Mutating an antibody against an I42 family protease inhibitor

The target was a protease inhibitor I42 family protein from Anaerolineae: MKRTGLLFCLLLALAAVGCQSKAGQTILTEENNGQTITVAAGSEIVIKLEGNITTGYSWSVQDLDAQYLQQQGEEEYKSESDLIGAGGVSTFTFKAMQSGQTTLKMIYSRPFEKNTPPEKVFEISVDIQ

The starting antibody Fv, with heavy chain (HC) and light chain (LC) each numbered sequentially, was: VH: QVQLQESGPGLVAPSQSLSITCTVSGFSLTSNMVNWVRQPPGKGLEWLGMILGENLKPYNSALKSRLSISKDNSKSQVFLKMNSLHTDDTARYYCAREKYLALNYWGQGTTVTVSS VL: DIVLTQSPASLSASVGETVTITCRASGNIEGVLAWYQQKQGKSPQLLVYYASYLADGVPSRFSGSGSGTQYSLKINSLQPDDFGSYYCQHLLNGAGTFGGGTKLEIK

A model of the two together, with the target as the first chain:
């Protein structure tokens, strides 16, 4: 029984690379971009993305389906250091609301440059069980 | 609605310190930048500094030895402290939210007079 | 450190006239320039950001332009409510600087 659970994790490595850091919380970074993430309904997904908001660039959420995922609180930004130019990490928290499948897409851009492609894209598929 | 409001001491003696509180609403201090700007009577705008997150607190280089900016995220408050006041520090002091490489929302300002 | 030089320092004009205020940067700022209006006794208000984008609620008779080191704010068909002071600002990477200001007075 315990060994079956370990083999399951190996078989789903692409789907669950960042799974289980705390009870009911999955932490993701840019290394999880493009993955399918499996989470339980009622659990949290915490996404940590690198950037520097003093440059006018910011991460933003695109077309979130609130039926399945709801952002909890506001974005949090933590500088890597007290030096300008070092950049920082933006943290977004989402709650998985109900069973089903959805996508989560985020872009890193200057929002006022509407005809410029985003500098970065973070997109995952979320399977809520 | 985004709002900022400054509250300060009004009258302060030279060589003392001033402390000004900026209370914000409609946005979170955890991921937003707040700047401080002052304006002496009949003169232009002077940038003082900003705060972002826990550690990023750049200051106007000419004033940085006398300035300190801090915040309390849970109270939605940003604090400006300036030490060793001179009469030339008499000004209207503003806090403003930075977005789009500009200060898009300003408080009403509070006047600080440095006089014996 | 970027230094901004505004011209003119003061300007008299009549309602209905068109005026242009300039801001010269000491180095290439790549369009990172904002314009503010300050009416007497009031807080500054954002007019233009990133050289040419109008802030919400700003009438289209205001326009910003420029590149490199040279920037302008144009006000078409001046209204009585437009008289006051105007400031340019360069704000990037947690550092800001203002131009010296332009006082726009009724003739």
């Amino acid at each position: 029984m315990k060994r079956t659970g370990l083999l399951f994790c190996l078989l789903l490595a692409l789907a669950a690379v960042g799974c289980q850091s705390k009870a009911g919380q999955t932490i993701l970074t840019e290394e999880n971009n493009g993955q399918t993430i499996t989470v339980a309904a009622g659990s949290e997904i915490v996404i940590k993305l690198e950037g520097n908001i003093t440059t006018g660039y910011s991460w933003s959420v695109q077309d979130l389906d609130a039926q399945y995922l709801q952002q909890q609180g506001e974005e949090e930004y933590k500088s890597e250091s007290d030096l300008i130019g070092a950049g920082g990490v933006s943290t977004f928290t989402f709650k998985a609301m109900q069973s089903g499948q959805t996508t989560l897409k985020m872009i890193y851009s200057r929002p006022f440059e509407k005809n410029t492609p985003p500098e970065k894209v973070f997109e995952i598929s979320v399977d809520i069980q | 609605q985004v709002q900022l409001q400054e509250s300060g001491p009004g009258l302060v003696a030279p060589s003392q310190s001033l402390s000004i509180t900026c209370t914000v609403s409609g946005f979170s201090l955890t991921s937003n930048m707040v700047n401080w700007v002052r304006q002496p009577p009949g003169k232009g705008l002077e940038w003082l500094g900003m705060i972002l997150g826990e550690n990023l607190k750049p200051y106007n280089s000419a004033l940085k030895s006398r300035l300190s900016i801090s915040k309390d995220n849970s109270k939605s408050q940003v604090f400006l402290k300036m030490n060793s006041l001179h009469t030339d520090d008499t000004a209207r002091y503003y806090c403003a939210r930075e977005k789009y490489l500009a200060l898009n929302y300003w408080g009403q300002g509070t006047t600080v007079t440095v006089s014996s | 450190d970027i230094v901004l030089t505004q011209s003119p320092a003061s300007l008299s004009a009549s309602v209905g006239e068109t005026v242009t205020i300039t801001c010269r940067a000491s180095g290439n700022i790549e369009g990172v320039l904002a314009w503010y209006q300050q009416k007497q006794g009031k807080s500054p208000q954002l007019l233009v950001y990133y050289a040419s984008y109008l802030a919400d609620g700003v009438p289209s008779r205001f326009s910003g332009s420029g590149s490199g080191t040279q920037y302008s704010l144009k006000i078409n068909s001046l209204q009585p409510d437009d008289f006051g002071s105007y400031y340019c600002q360069h704000l990037l990477n947690g550092a800001g600087t203002f131009g010296g200001g332009t006082k726009l007075e009724i003739k």

All structures and binding outcomes here were predicted by computation, with no affinity measurements behind them.

The first candidate changed HC leucine 101 to methionine, in CDR-H3, and the mutation was predicted to be neutral. Leucine had rested against the target's Thr55, Gly56 and Phe112. Methionine kept the first two and traded Phe112 for Arg110. Elsewhere, the light chain gained a hydrogen bond to the target and lost two. One flexible hydrophobic side chain apparently served as well as another, and the starting design remained the incumbent.

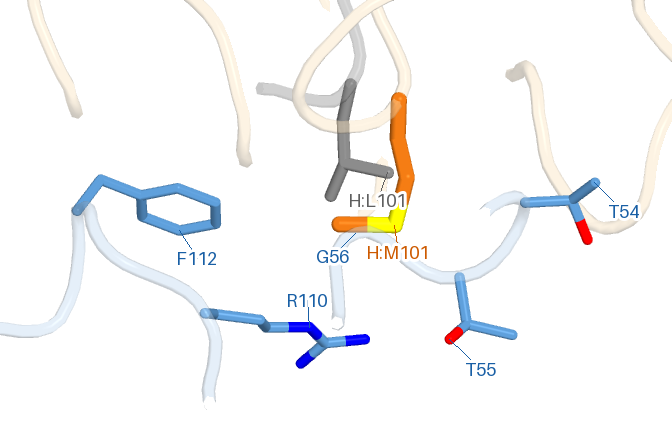
HC leucine 101 to methionine near the target's Thr55, Gly56, Arg110 and Phe112, with the old side chain in gray, the new one in orange and target residues in blue. Each close-up shows one of several predicted models, with close polar atoms joined by dashes; only those that persist from model to model count as bonds in the text.

Next came HC lysine 99 to glutamate and HC alanine 102 to glycine, both in CDR-H3. The modelled interaction got stronger, and this candidate became the incumbent. Neither position held a steady contact before or after. Elsewhere, HC Asn55 gained a hydrogen bond to the target's Ser79 backbone, HC Leu56 reached Asp82 and LC Asn93 reached Gly85, while LC Tyr50 and Tyr53 each lost a hydrogen bond. Altered loop charge or flexibility may have acted indirectly, but neither mutation could be credited alone.

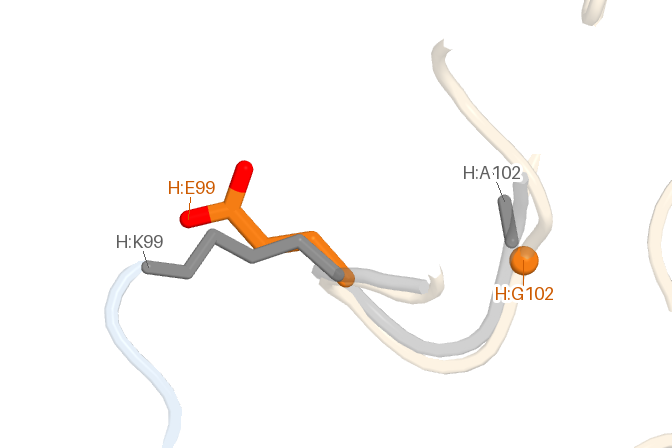
HC lysine 99 to glutamate and HC alanine 102 to glycine, with no target residue near enough to draw.

Changing HC serine 31 to valine, in CDR-H1, left predicted binding about the same. Serine had lain against the target's Glu75 and hydrogen-bonded to its backbone. Valine, which has no hydroxyl, kept only the packing. That hydrogen bond therefore seemed dispensable, and the incumbent stayed.

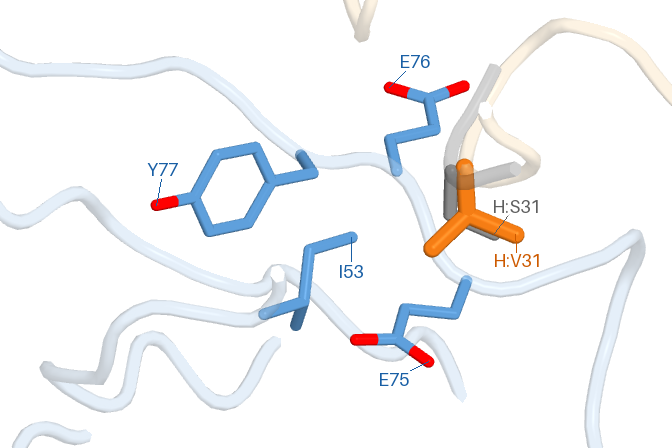
HC serine 31 to valine beside the target's Ile53, Glu75, Glu76 and Tyr77.

A candidate combining HC methionine 33 to phenylalanine with LC asparagine 93 to glutamine was predicted to bind far worse. Met33, in CDR-H1, had nestled against the target's Ile53 and Thr54. Asn93, in CDR-L3, had touched Gly85 and shared a backbone hydrogen bond with Thr54. The mutant could not be placed reliably on the target, so its contacts were unknown. Both side chains grew near the same short helix, making crowding a plausible but unconfirmed cause.

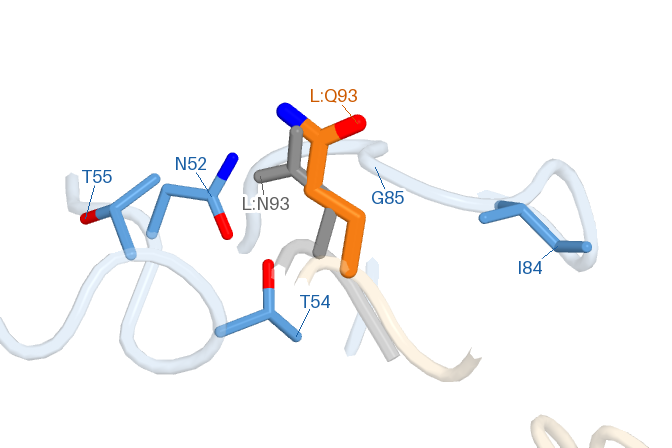
LC asparagine 93 to glutamine with the target's Thr54, Thr55, Ile84 and Gly85.

HC serine 28 to glycine, in CDR-H1, was predicted to be beneficial, and it was carried forward. Serine had simply leaned on the target's Glu74, whereas glycine hydrogen-bonded to it through its own backbone. Glycine can adopt backbone angles that other residues resist, which may have let the loop turn toward the glutamate.

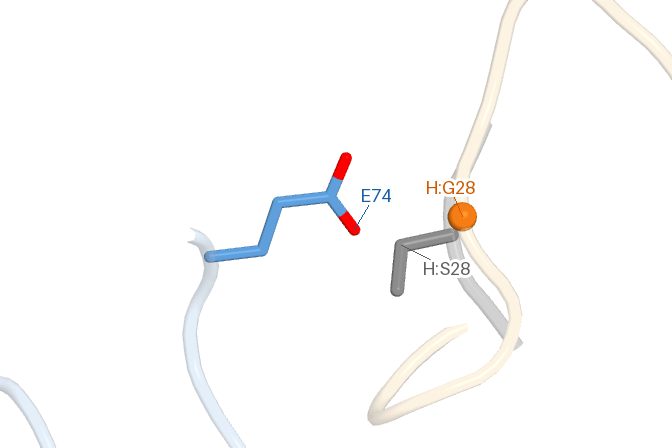
HC serine 28 to glycine next to the target's Glu74.

With HC asparagine 55 to leucine and LC tyrosine 53 to glycine, predicted binding was much weaker. In CDR-H2, Asn55 had packed against the target's Ser79 and hydrogen-bonded to its backbone. Leucine could not make that bond and lay against Ser81 and Asp82 instead. In CDR-L2, glycine gave up the tyrosine's contact with Phe112. HC Leu101 picked up Phe112, but neighboring LC Tyr50 lost Arg110. Either mutation could have been costly, and neither was kept.

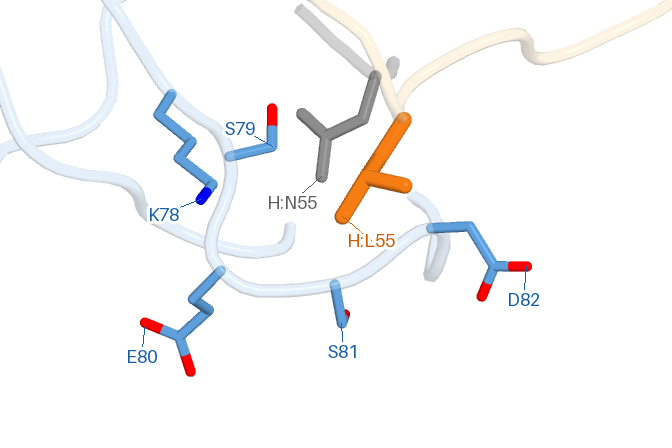
HC asparagine 55 to leucine along the target's Lys78 through Asp82.

The next candidate carried HC threonine 30 to asparagine and HC glycine 53 to isoleucine, and it was expected to be a far weaker binder. Asn30 preserved the contact with the target's Glu76 and the backbone pairing with Tyr77, but lost threonine's hydrogen bond to the Glu75 backbone. Gly53 had only grazed Tyr77, while isoleucine pressed on Lys78 and Ser79. HC Asn55 lost its hold on Ser79, although HC Leu56 gained Ile84. The added bulk may have pushed CDR-H2 off the target's strand, though the two mutations' effects could not be separated.

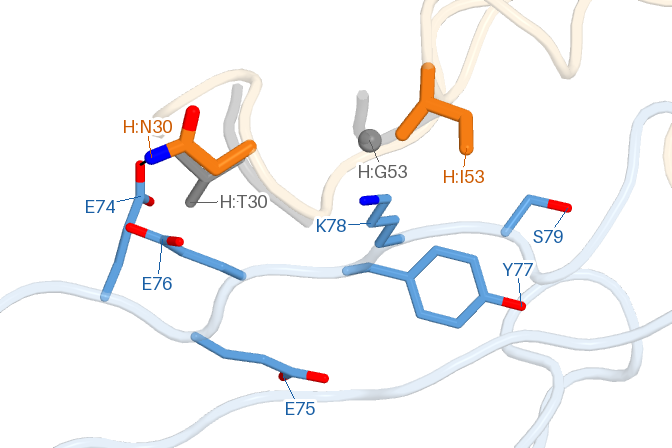
HC threonine 30 to asparagine and HC glycine 53 to isoleucine against the target's Glu74 through Ser79.

Returning HC glycine 28 to serine, together with HC glutamate 98 to asparagine, made the modelled interaction much weaker. Position 28 fell back from hydrogen bonding with the target's Glu74 to mere packing. Position 98, in CDR-H3, had no lasting contact in either form. The drop was larger than the earlier gain from glycine, so Glu98 may have had a supporting role that the contacts did not reveal.

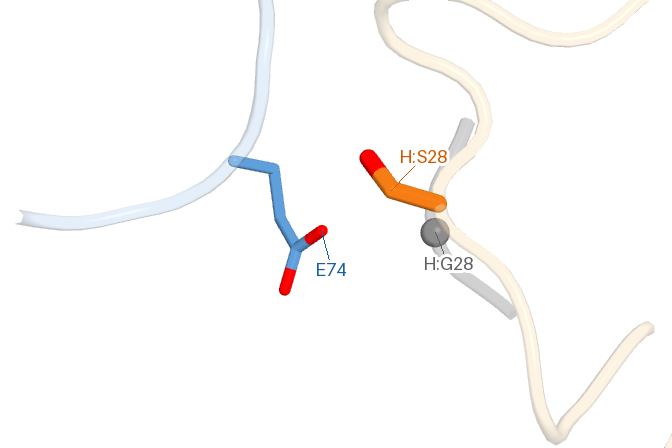
HC glycine 28 to serine beside the target's Glu74.

On its own, HC glycine 53 to asparagine was predicted to be strongly deleterious. Where glycine had hardly met the target, asparagine formed hydrogen bonds to the Tyr77 backbone and to Ser79, so the contacts did not explain the loss. Read alongside the isoleucine candidate, the result suggested that CDR-H2 needed glycine's small size or backbone freedom here more than it needed extra bonds.

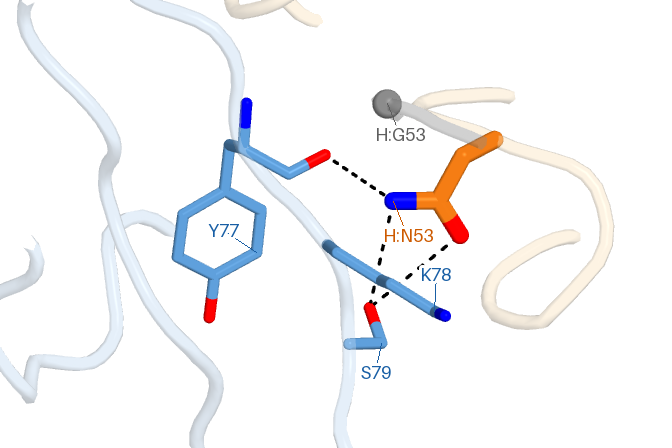
HC glycine 53 to asparagine facing the target's Tyr77, Lys78 and Ser79.

Another candidate paired HC leucine 56 to tyrosine with HC asparagine 104 to arginine. It was predicted to bind better and took over as the incumbent. Leu56, in CDR-H2, had only brushed the target's Thr54, Ser79 and Asp82. Tyrosine packed against Thr54 and Ser79 and hydrogen-bonded to the Gly85 backbone, a job suited to a broad ring with a polar tip. LC Leu92 meanwhile lost Thr55, and LC Asn93 lost its backbone bond to Thr54. Position 104, in CDR-H3, made no steady contact either way, but a contribution from arginine could not be excluded.

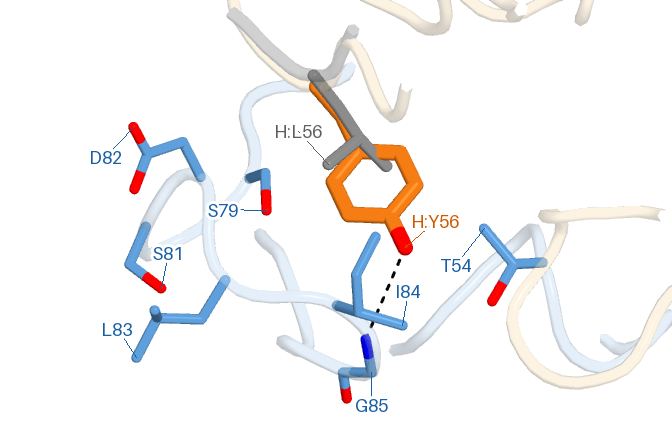
HC leucine 56 to tyrosine among the target's Thr54, Ser79, Asp82, Ile84 and Gly85.

After HC tyrosine 56 to glutamine, predicted binding was far weaker. Glutamine still touched the target's Ser79 and hydrogen-bonded to the backbones of Ser81 and Leu83, but it let go of Thr54 and Gly85. The two light chain contacts just lost came back, while HC Glu54 lost its backbone pairing with Tyr77. Polar bonds alone seemed a poor substitute for a ring spanning the helix, strand and loop, and tyrosine was retained.

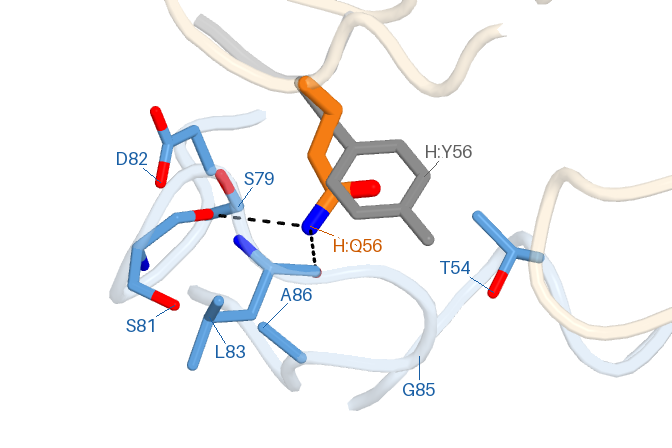
HC tyrosine 56 to glutamine near the target's Thr54, Ser79, Ser81, Leu83 and Gly85.

HC glycine 28 to serine was then combined with HC methionine 33 to leucine, giving what was expected to be a much weaker binder. The antibody shifted on the target. Ser28 no longer held Glu74, Leu33 met Thr55 in place of Ile53 and Thr54, and LC Asn93 lost Gly85. Methionine's slender, unbranched chain may have fitted the helix better than either leucine or phenylalanine, but neither replacement was tested alone.

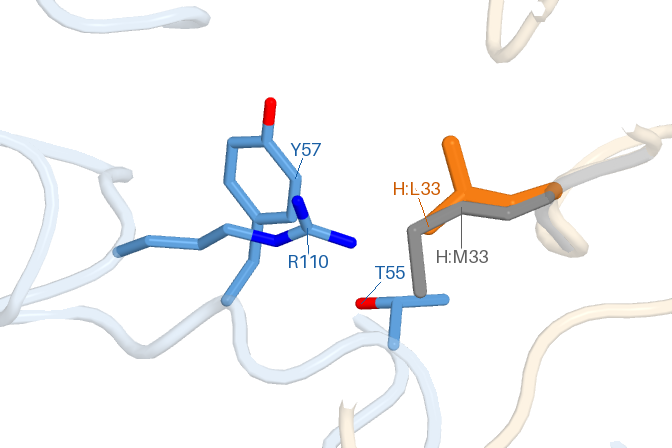
HC methionine 33 to leucine, with the old binder laid onto the new pose, near the target's Thr55, Tyr57 and Arg110.

The mutation of HC leucine 101 to glutamine was predicted to be deleterious. Glutamine kept the target's Thr55 and Gly56 but not Phe112, and HC Glu54 lost its contacts with Tyr77 and Lys78. Methionine had also given up Phe112, at no predicted cost, so the likelier problem was a polar amide in a spot that favored a hydrophobic group.

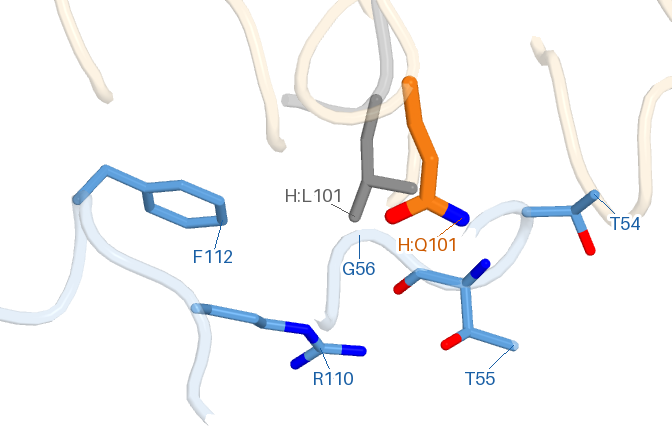
HC leucine 101 to glutamine with the target's Thr55, Gly56, Arg110 and Phe112.

For HC phenylalanine 27 to leucine plus LC tyrosine 49 to aspartate, the modelled interaction was far weaker. Position 27, in CDR-H1, only skimmed the target's Glu74 in both forms. The framework residue Tyr49 had packed against Phe112, a contact the short, charged aspartate did not keep. HC Thr30 gained a hydrogen bond to Glu74, but HC Met33 lost Ile53 and Thr54, and HC Glu54 lost Lys78. Removing a ring beside Phe112 was a plausible cause, though Phe27 may also have braced its own loop.

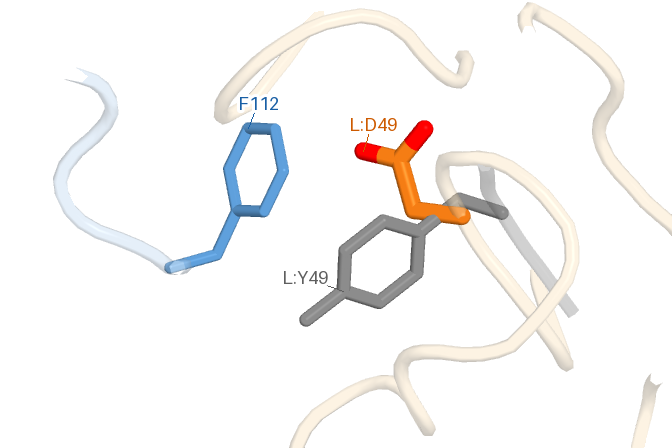
LC tyrosine 49 to aspartate beside the target's Phe112.

A candidate with HC glycine 53 to serine and HC proline 58 to leucine, both in CDR-H2, was predicted to bind worse. Serine added a hydrogen bond to the target's Ser79, and leucine touched Ile84 as proline had. LC Asn93 regained its backbone bond to Thr54, but HC Glu54 lost Tyr77 and Lys78, and HC Met33 lost Ile53. Replacing a glycine and a proline may have reshaped the loop, with each one's share unknown.

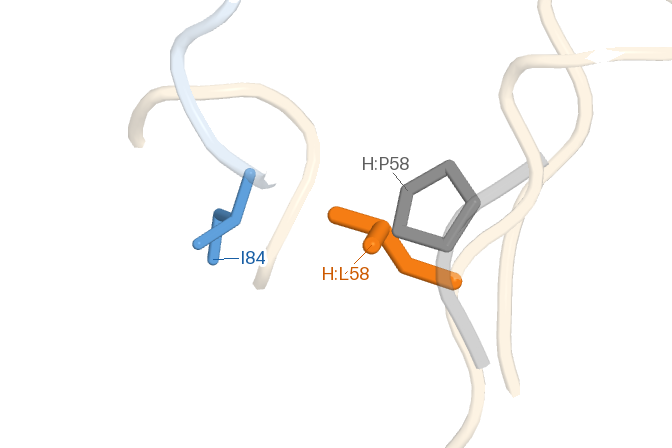
HC proline 58 to leucine against the target's Ile84.

The incumbent at the end was the best design overall, predicted to bind far better than the start and modelled with a confident interface. Its mutations, all in the HC, were serine 28 to glycine, leucine 56 to tyrosine, lysine 99 to glutamate, alanine 102 to glycine and asparagine 104 to arginine.

Its sequence was: VH: QVQLQESGPGLVAPSQSLSITCTVSGFGLTSNMVNWVRQPPGKGLEWLGMILGENYKPYNSALKSRLSISKDNSKSQVFLKMNSLHTDDTARYYCAREEYLGLRYWGQGTTVTVSS VL: DIVLTQSPASLSASVGETVTITCRASGNIEGVLAWYQQKQGKSPQLLVYYASYLADGVPSRFSGSGSGTQYSLKINSLQPDDFGSYYCQHLLNGAGTFGGGTKLEIK

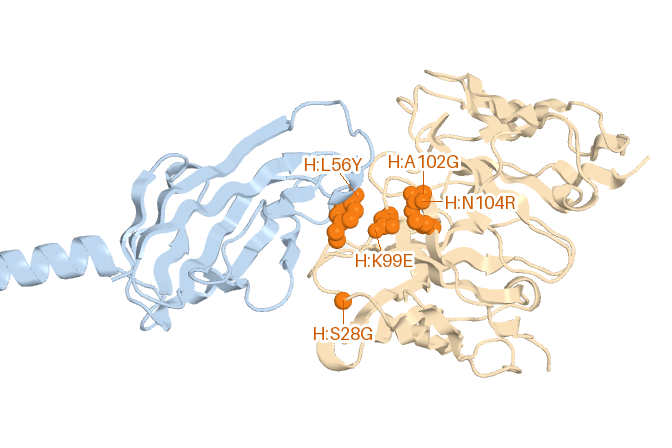
The final complex, with the target in pale blue, the binder in pale orange and side chains that differ from the start as orange spheres.

Along the target's Glu74 to Ser79, the predictions favored a binder that hydrogen-bonded closely with the chain. HC Gly28 reached Glu74, HC Thr30 and Glu54 paired with the Tyr77 backbone, and HC Asn55 bonded to Ser79, with glycine preferred at HC 53. HC 31 accepted either serine or valine.

At the target's Ile53 to Gly56, the predictions favored hydrophobic partners, namely HC Met33 and leucine or methionine at HC 101, with HC Tyr56 bridging Thr54, Ser79 and Gly85. The target's Phe112 was surrounded by aromatic rings from HC Tyr100 and LC Tyr49, Tyr50 and Tyr53. Away from direct contact, HC Glu99 and Gly102 were favored as a pair.

The clearest things to avoid, by these predictions, were asparagine at HC 53 and glutamine at HC 56 or 101. Other replacements at HC 53, replacing HC Met33 and stripping tyrosines from around Phe112 also looked unfavorable, though these were only seen alongside other mutations.